# Designing a minibinder for ribonuclease P protein component 1

The target is ribonuclease P protein component 1, a subunit of the enzyme that trims transfer RNA precursors.

Target sequence: MTLTAQNLVRHELTGMEVEVVISKDPNKIGIKGVVVEESKNLLTIKTSKNETKIPKKECVFRFKLGGQKIDINGEKLVGRPEDRIKR

Starting design, a helical minibinder of 85 residues: DPEEEAIKAAFDNLYEEAAKIASRISDYGTDPKAFAANDRSAAKVKAVFASGKSSLEKHKDLLKIAIDLVKELTAILEEVIKENQ

The predicted pose of the binder on its target:
């Protein structure tokens, strides 16, 4: 199964491994961890050192699932999980 | 510093453009060249923050990295569009 943007948009993101690969704020580039919480506009990412809240907009995230990776613009992930899943 | 502020604004705009291009590439599926470009760019940014350079020189380095990323992703997007027409 290929991990795709369409599949990812329809799934709850909590528990997924994630990395920020592109961002308007260069201090966010390279932040890597596990999504522990998701809101309409933010991902909370637990890294090895801390928890960081990252705006979904203006970031490209790399998600990992089952050995597969996808880079997705966080603009496509804006919205509460329950709202995205029922679209 | 007006020069540094202009460089930061240019960086911001270029990474916003890079994100849009990367998104368009991903609409065709995962592209290994785009993955590699993003990896190299992110690694270069981390190296800039680890340098002992001044804030201005760091931002100049960051701007060059952003310019190179946009150029590389644009070339990849053009190739992907061509392959899918």
């Amino acid at each position: 199964m290929t991990l795709t943007a369409q599949n990812l948009v329809r799934h709850e993101l909590t528990g997924m491994e994630v990395e920020v690969v592109i961002s308007k704020d260069p201090n966010k580039i390279g932040i890597k961890g596990v999504v522990v919480e998701e809101s309409k506009n933010l991902l909370t990412i637990k890294t090895s050192k801390n928890e960081t809240k990252i705006p979904k907009k203006e970031c490209v995230f790399r998600f990992k699932l089952g050995g597969q990776k996808i880079d997705i613009n966080g603009e496509k992930l804006v919205g509460r999980p329950e709202d995205r899943i029922k679209r | 510093d007006p020069e540094e502020e202009a460089i930061k604004a240019a960086f911001d705009n270029l990474y916003e453009e890079a994100a849009k291009i990367a998104s368009r590439i991903s609409d065709y599926g995962t592209d290994p060249k785009a993955f590699a470009a993003n990896d190299r760019s992110a690694a270069k940014v981390k190296a800039v923050f680890a340098s002992g350079k001044s804030s201005l020189e760091k931002h100049k380095d960051l701007l060059k990295i952003a310019i190179d990323l946009v150029k590389e992703l644009t070339a990849i997007l053009e190739e992907v569009i061509k392959e899918n027409q």

The target's site includes strand residues such as Val21, Ile22, Val60, Arg62 and Asp71, loop residues such as Lys24 and Ile29, and the helical Pro26, Asn27 and Lys76.

All structures and outcomes here are computed predictions, not laboratory measurements. Each mutant is compared with the parent, the best design up to that point.

## Mutant 1

Alanine 19, in the binder's first helix, makes a backbone hydrogen bond to target Asn73. Is predicted binding gained or reduced by changing alanine 19 to methionine?

Result: Neither; it is about unchanged in the prediction, and the parent stays. Methionine keeps the bond and reaches target Ile22, Glu58, Cys59 and Val60, but these added contacts bring no evident benefit.

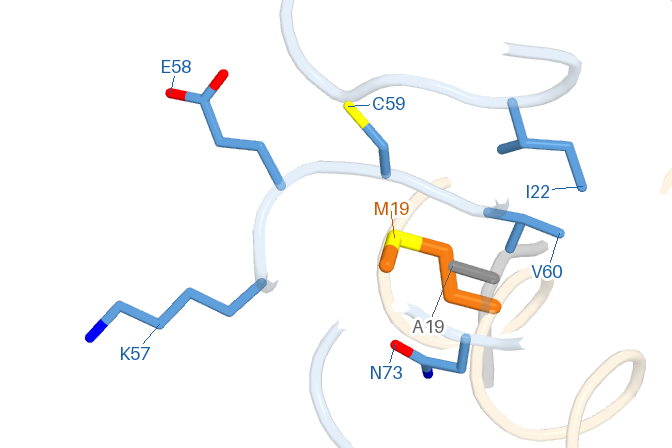
Alanine 19 to methionine (old side chain gray, new orange), with target Ile22, Glu58, Cys59, Val60 and Asn73 in blue. In every panel, a dashed line is a polar contact in that particular model; only those that persist from model to model count as bonds in the text.

## Mutant 2

Asparagine 38, in the binder's second helix, rests against target Val21 and Ile22 and hydrogen-bonds to Asp71. With asparagine 38 to isoleucine plus alanine 19 to methionine, is modelled binding tightened or loosened?

Result: Tightened, by the look of the model, and both edits carry forward. Ile38 gives up the hydrogen bond but stays against Val21 and Ile22. Met19 meets target Ile22, Lys24, Glu58, Cys59 and Val60, without the Asn73 bond. Since methionine alone changed little, isoleucine probably makes the difference, at least in this pairing, by matching two nonpolar neighbors.

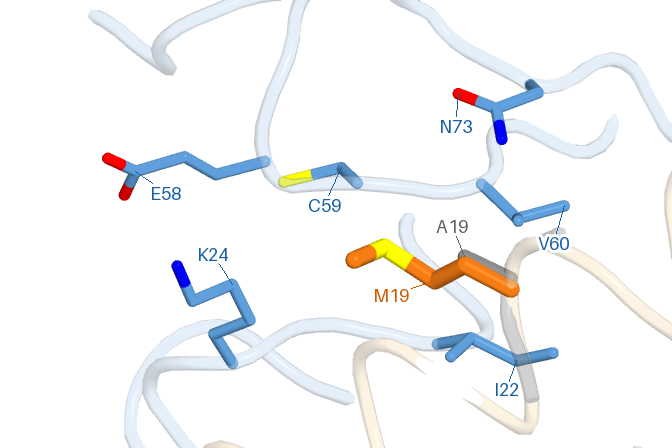
Alanine 19 to methionine, with target Ile22, Lys24, Glu58, Cys59, Val60 and Asn73.

## Mutant 3

The binder's alanine 42, in helix 2, only grazes target Val21 and Ile29. Does alanine 42 to isoleucine impair predicted binding?

Result: No, it improves predicted binding, and this mutant becomes the parent. Isoleucine settles against both residues, probably covering nonpolar surface that alanine leaves open. Elsewhere, binder Ser26 gains a hydrogen bond to the target's Asp71 backbone, while binder Ser23 and Phe35 give up some contacts.

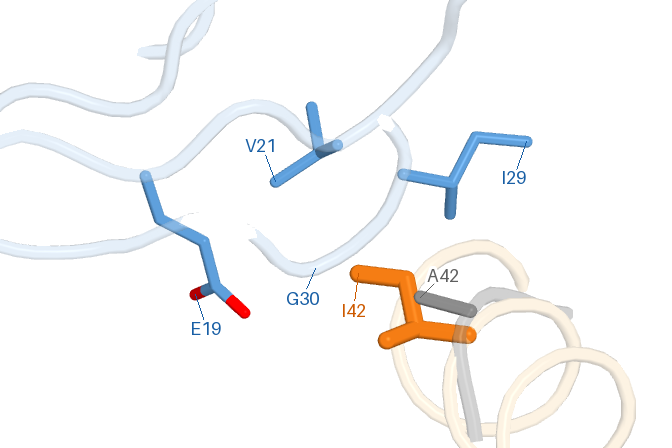
Alanine 42 to isoleucine, with target Glu19, Val21, Ile29 and Gly30.

## Mutant 4

Binder Ile42 now lies on target Val21 and Ile29. If the binder carried isoleucine 42 to arginine, would its predicted binding get stronger?

Result: No, it would be expected to weaken, so isoleucine stays. Arginine keeps both contacts and forms a salt bridge with target Glu19, but also approaches the positive Arg62. Repulsion, and the cost of placing charge beside a nonpolar patch, may outweigh the bridge.

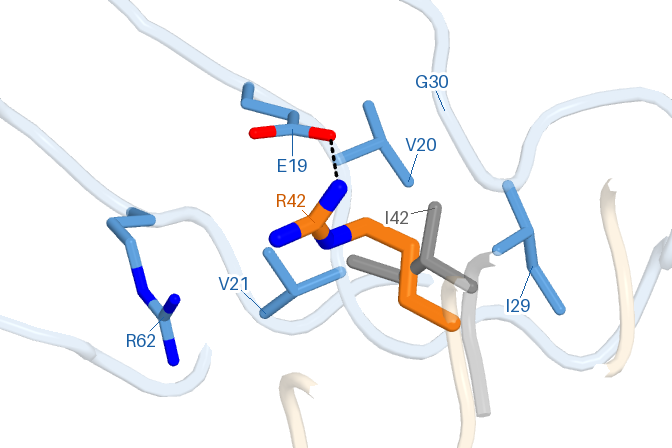
Isoleucine 42 to arginine, with target Glu19, Val21, Ile29 and Arg62.

## Mutant 5

Binder Ile38 sits against target Val21 and Ile22. Is predicted binding gained or reduced with isoleucine 38 to tryptophan?

Result: Greatly reduced in the prediction, and the edit is dropped. No reliable bound structure emerges, so its contacts are unknown. The double ring may be too large for this space.

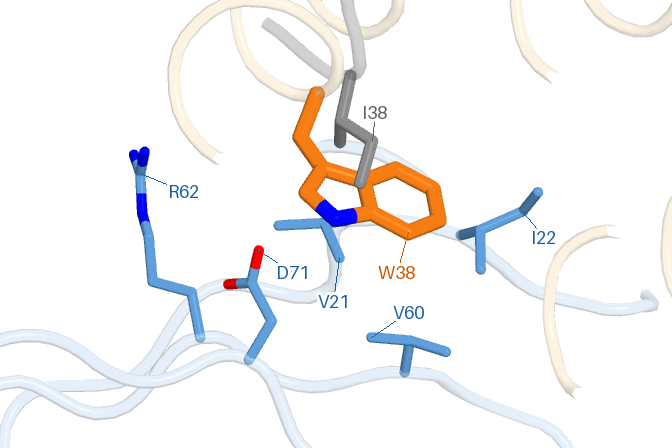
Isoleucine 38 to tryptophan, with target Val21, Ile22, Val60, Arg62 and Asp71.

## Mutant 6

The binder's alanine 22 (helix 1) brushes target Ile22, and its lysine 46 (helix 2) brushes target Gly30. With alanine 22 to isoleucine and lysine 46 to threonine, is modelled binding tightened or loosened?

Result: Loosened, going by the model, and neither edit is kept. The new isoleucine meets target Ile22 and Val60, while Thr46 makes no lasting contact. Binder Ile38 loses touch with target Ile22, which suggests crowding, although either edit could be responsible.

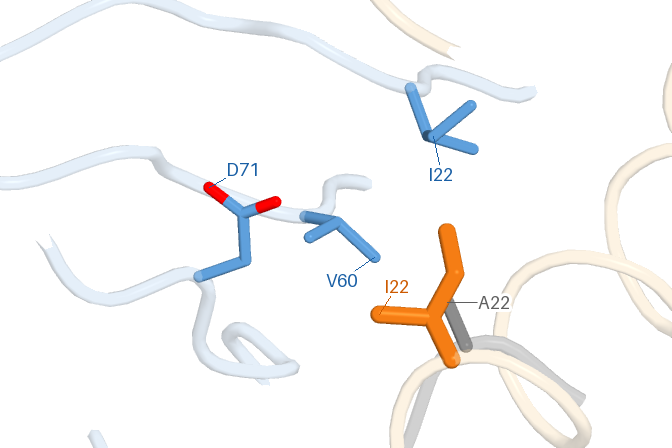
Alanine 22 to isoleucine, with target Ile22, Val60 and Asp71.

## Mutant 7

In binder helix 1, aspartate 12 touches target Lys24, and tyrosine 15 spreads across target Ile22, Ser23, Lys24 and Ile29. Do aspartate 12 to threonine and tyrosine 15 to leucine impair predicted binding?

Result: No, together they improve the prediction, and both join the parent. Thr12 still touches Lys24, whereas Leu15 retains only Ser23, and binder Glu16 loses its salt bridge to Lys24. These sparser contacts do not explain the gain, and neither edit can be credited alone.

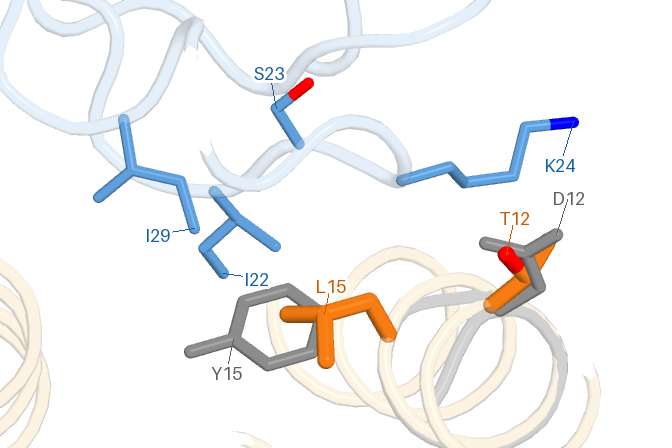
Tyrosine 15 to leucine and aspartate 12 to threonine, with target Ile22, Ser23, Lys24 and Ile29.

## Mutant 8

Binder Glu16 (helix 1) leans on target Lys24. Binder Asp39 (helix 2) forms a salt bridge with target Arg62, near the negative Glu19. If the binder carried glutamate 16 to glutamine and aspartate 39 to tryptophan, would predicted binding get stronger?

Result: No, it would be expected to weaken sharply, and the parent stands. The mutant cannot be placed on the target with confidence. Losing the Arg62 bridge is a plausible cause, but tryptophan's bulk or the glutamine could contribute.

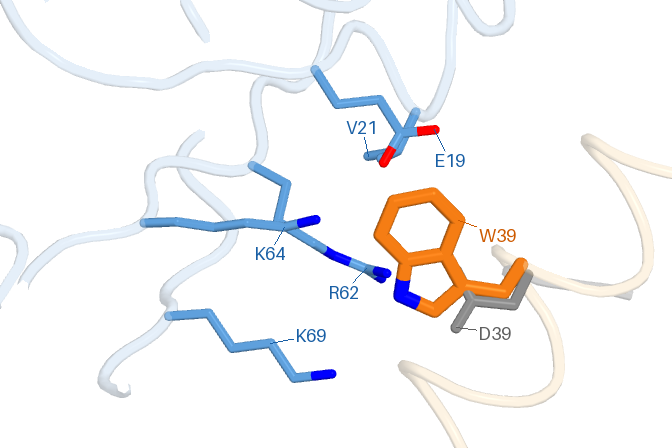
Aspartate 39 to tryptophan, overlaid on the parent's pose, with target Glu19, Val21, Arg62, Lys64 and Lys69.

## Mutant 9

Alanine 18, in binder helix 1, scarcely reaches target Ile22. Is predicted binding gained or reduced with alanine 18 to leucine?

Result: Predicted binding is reduced, so alanine remains. Leucine presses against target Ile22, but binder Ile38 loses that contact, as in mutant 6. Despite some new contacts elsewhere, the larger side chain may displace a well-placed neighbor.

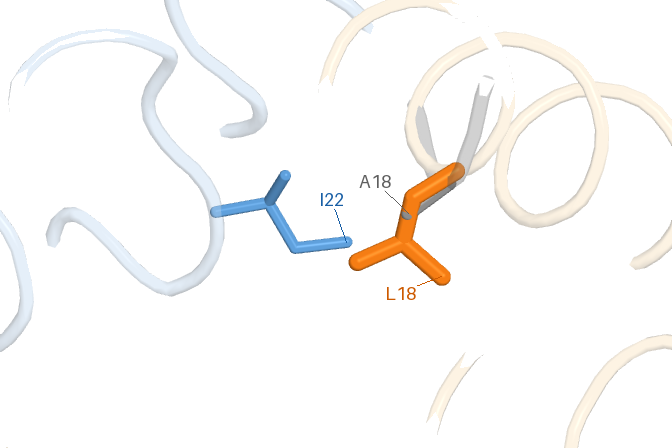
Alanine 18 to leucine, with target Ile22.

## Mutant 10

The parent's Ile38 contacts target Val21 and Ile22. With isoleucine 38 to leucine, is modelled binding tightened or loosened?

Result: Seemingly neither in the model, and isoleucine is retained. Leucine touches the same two residues, suggesting that this spot tolerates different branching in a nonpolar side chain of equal size.

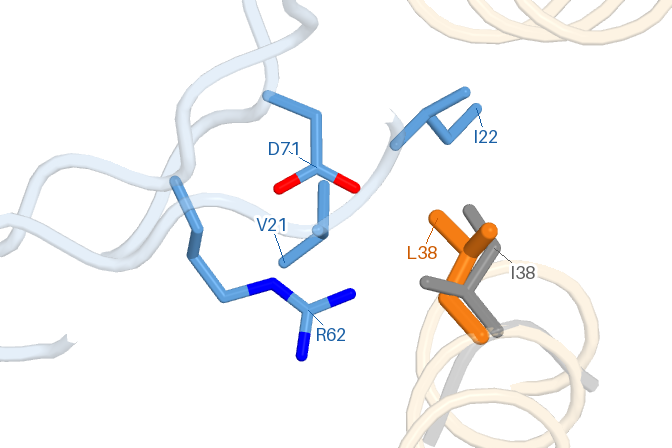
Isoleucine 38 to leucine, with target Val21, Ile22, Arg62 and Asp71.

## Mutant 11

Binder Ile38 and Ile42 share target Val21, and reach target Ile22 and Ile29 respectively. Do isoleucine 38 to valine and isoleucine 42 to leucine impair predicted binding?

Result: Yes, predicted binding is impaired, and both isoleucines stay. Val38 keeps its partners, but Leu42 misses Ile29, and binder Phe49 parts from target Asn27. A looser fit may outweigh new polar contacts, including a salt bridge from binder Lys46 to target Glu19. The two edits' effects cannot be separated.

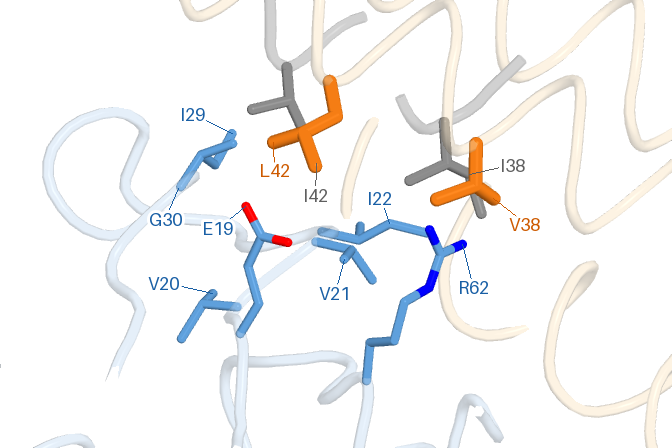
Isoleucine 38 to valine and isoleucine 42 to leucine, with target Glu19, Val21, Ile22 and Ile29.

## Mutant 12

Binder Glu16 touches target Lys24, while binder Phe49, in helix 2, covers target Pro26 and Asn27. If the binder carried glutamate 16 to tyrosine and phenylalanine 49 to isoleucine, would predicted binding get stronger?

Result: No, it is predicted to weaken instead, and the pair is set aside. Tyr16 still meets Lys24, but Ile49 reaches only Pro26. The flat phenylalanine ring may fit this patch better, though the tyrosine could also be at fault.

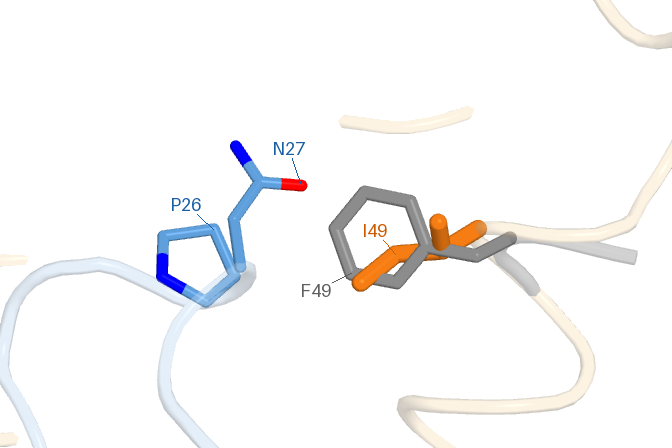
Phenylalanine 49 to isoleucine, with target Pro26 and Asn27.

## Mutant 13

The parent's Ala22 lightly touches target Ile22, and its Phe49 lies over target Pro26 and Asn27. Is predicted binding gained or reduced with alanine 22 to isoleucine and phenylalanine 49 to tyrosine?

Result: Sharply reduced in the prediction, so neither edit carries forward. Tyr49 keeps both contacts and adds a hydrogen bond to Asn27. The new isoleucine again meets target Ile22 and Val60 as binder Ile38 loses target Ile22. Crowding may recur, with a possible further cost from the hydroxyl, but the contacts do not explain the size of the drop.

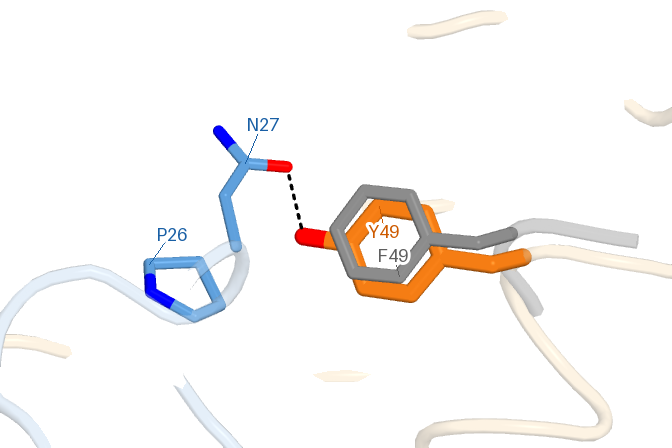
Phenylalanine 49 to tyrosine, with target Pro26 and Asn27.

## Mutant 14

Valine 45, in binder helix 2, rests on target Ile29. With valine 45 to isoleucine, is modelled binding tightened or loosened?

Result: Loosened, by the look of the model, and valine stays. Ile45 keeps the Ile29 contact, but binder Phe49 loses target Asn27. The extra carbon may nudge this ring, which sits one helical turn away.

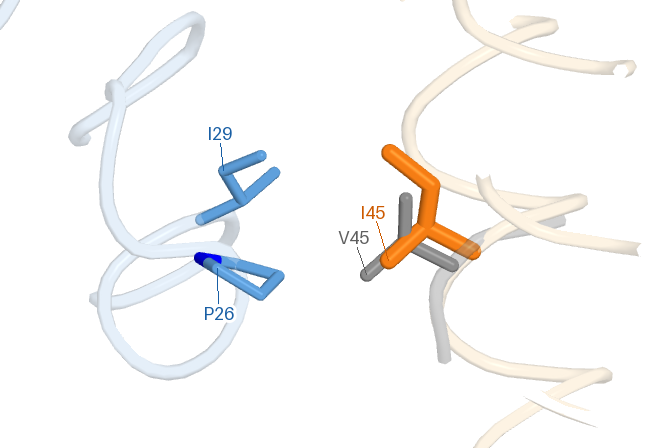
Valine 45 to isoleucine, with target Pro26 and Ile29.

## Mutant 15

Binder Asp39 pairs with target Arg62 while lying near the like-charged Glu19. Does aspartate 39 to valine impair predicted binding?

Result: Yes, predicted binding is severely impaired, and aspartate is kept. No dependable complex is obtained. As in mutant 8, the carboxylate is gone, and this single edit suggests that its salt bridge matters more than any repulsion from Glu19.

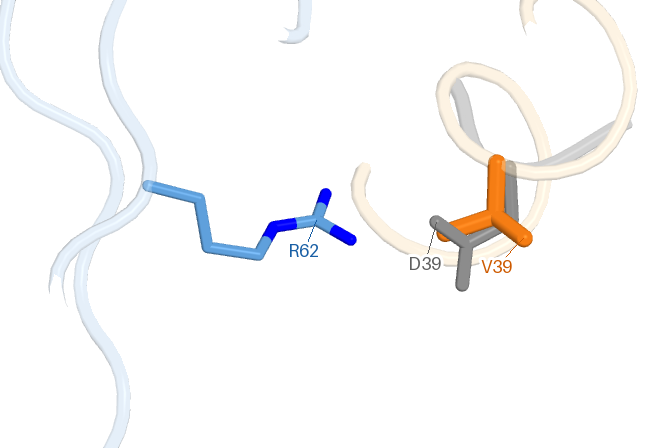
Aspartate 39 to valine, overlaid on the parent's pose, with target Arg62.

## Mutant 16

Threonine 30, in the loop between binder helices 1 and 2, skims target Lys69. If the binder carried threonine 30 to proline, would its predicted binding get stronger?

Result: Yes, it would be expected to get stronger, and the edit is kept. Proline touches Lys69 only lightly too, so contacts do not explain the gain. Its ring may stiffen the loop in a useful shape.

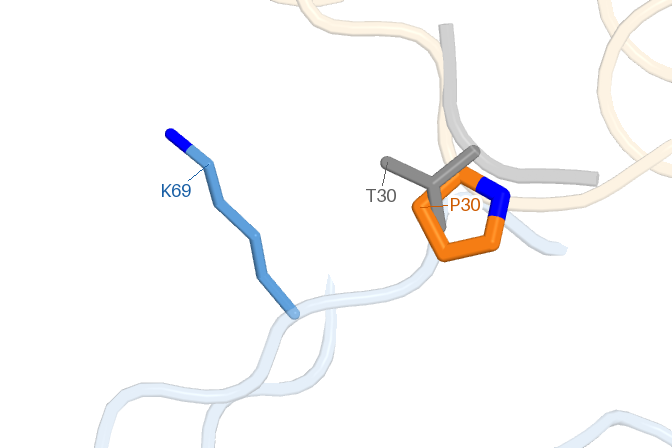
Threonine 30 to proline, with target Lys69.

## What this target wants from a binder

Mutant 16 is the best design overall, with a confidently modelled interface and far better predicted binding than the start. It carries the new residues Thr12, Leu15, Met19, Pro30, Ile38 and Ile42.

Final design: DPEEEAIKAAFTNLLEEAMKIASRISDYGPDPKAFAAIDRSIAKVKAVFASGKSSLEKHKDLLKIAIDLVKELTAILEEVIKENQ

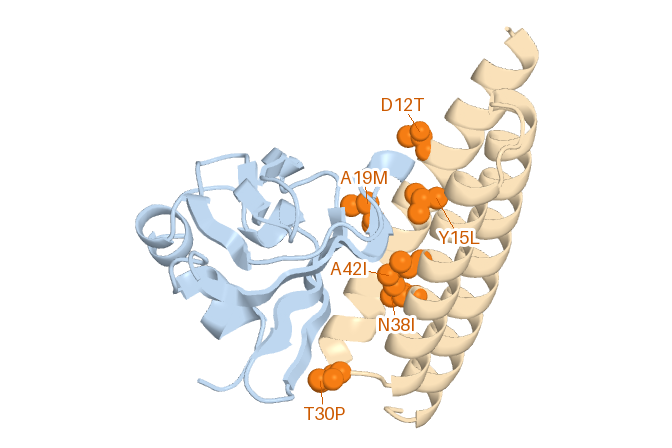
The whole final complex, target pale blue and binder pale orange, with side chains that differ from the start as orange spheres.

The predictions favor a nonpolar face on binder helix 2 against target Val21, Ile22 and Ile29: isoleucine or leucine at 38, isoleucine at 42 and valine at 45. Alongside it, they favor aspartate at 39 to pair with target Arg62. Phenylalanine at 49 appears to suit target Pro26 and Asn27, though it is varied only in paired edits.

Elsewhere on the binder, the predictions favor Thr12 and Leu15 together, and proline at loop position 30. Met19 fits against target Ile22 and Val60 but offers no clear gain alone.

They disfavor removing binder Asp39, placing arginine at 42 or tryptophan at 38, and adding bulk at 18, 45 and probably 22. On this surface, a larger side chain often costs a neighbor its contact.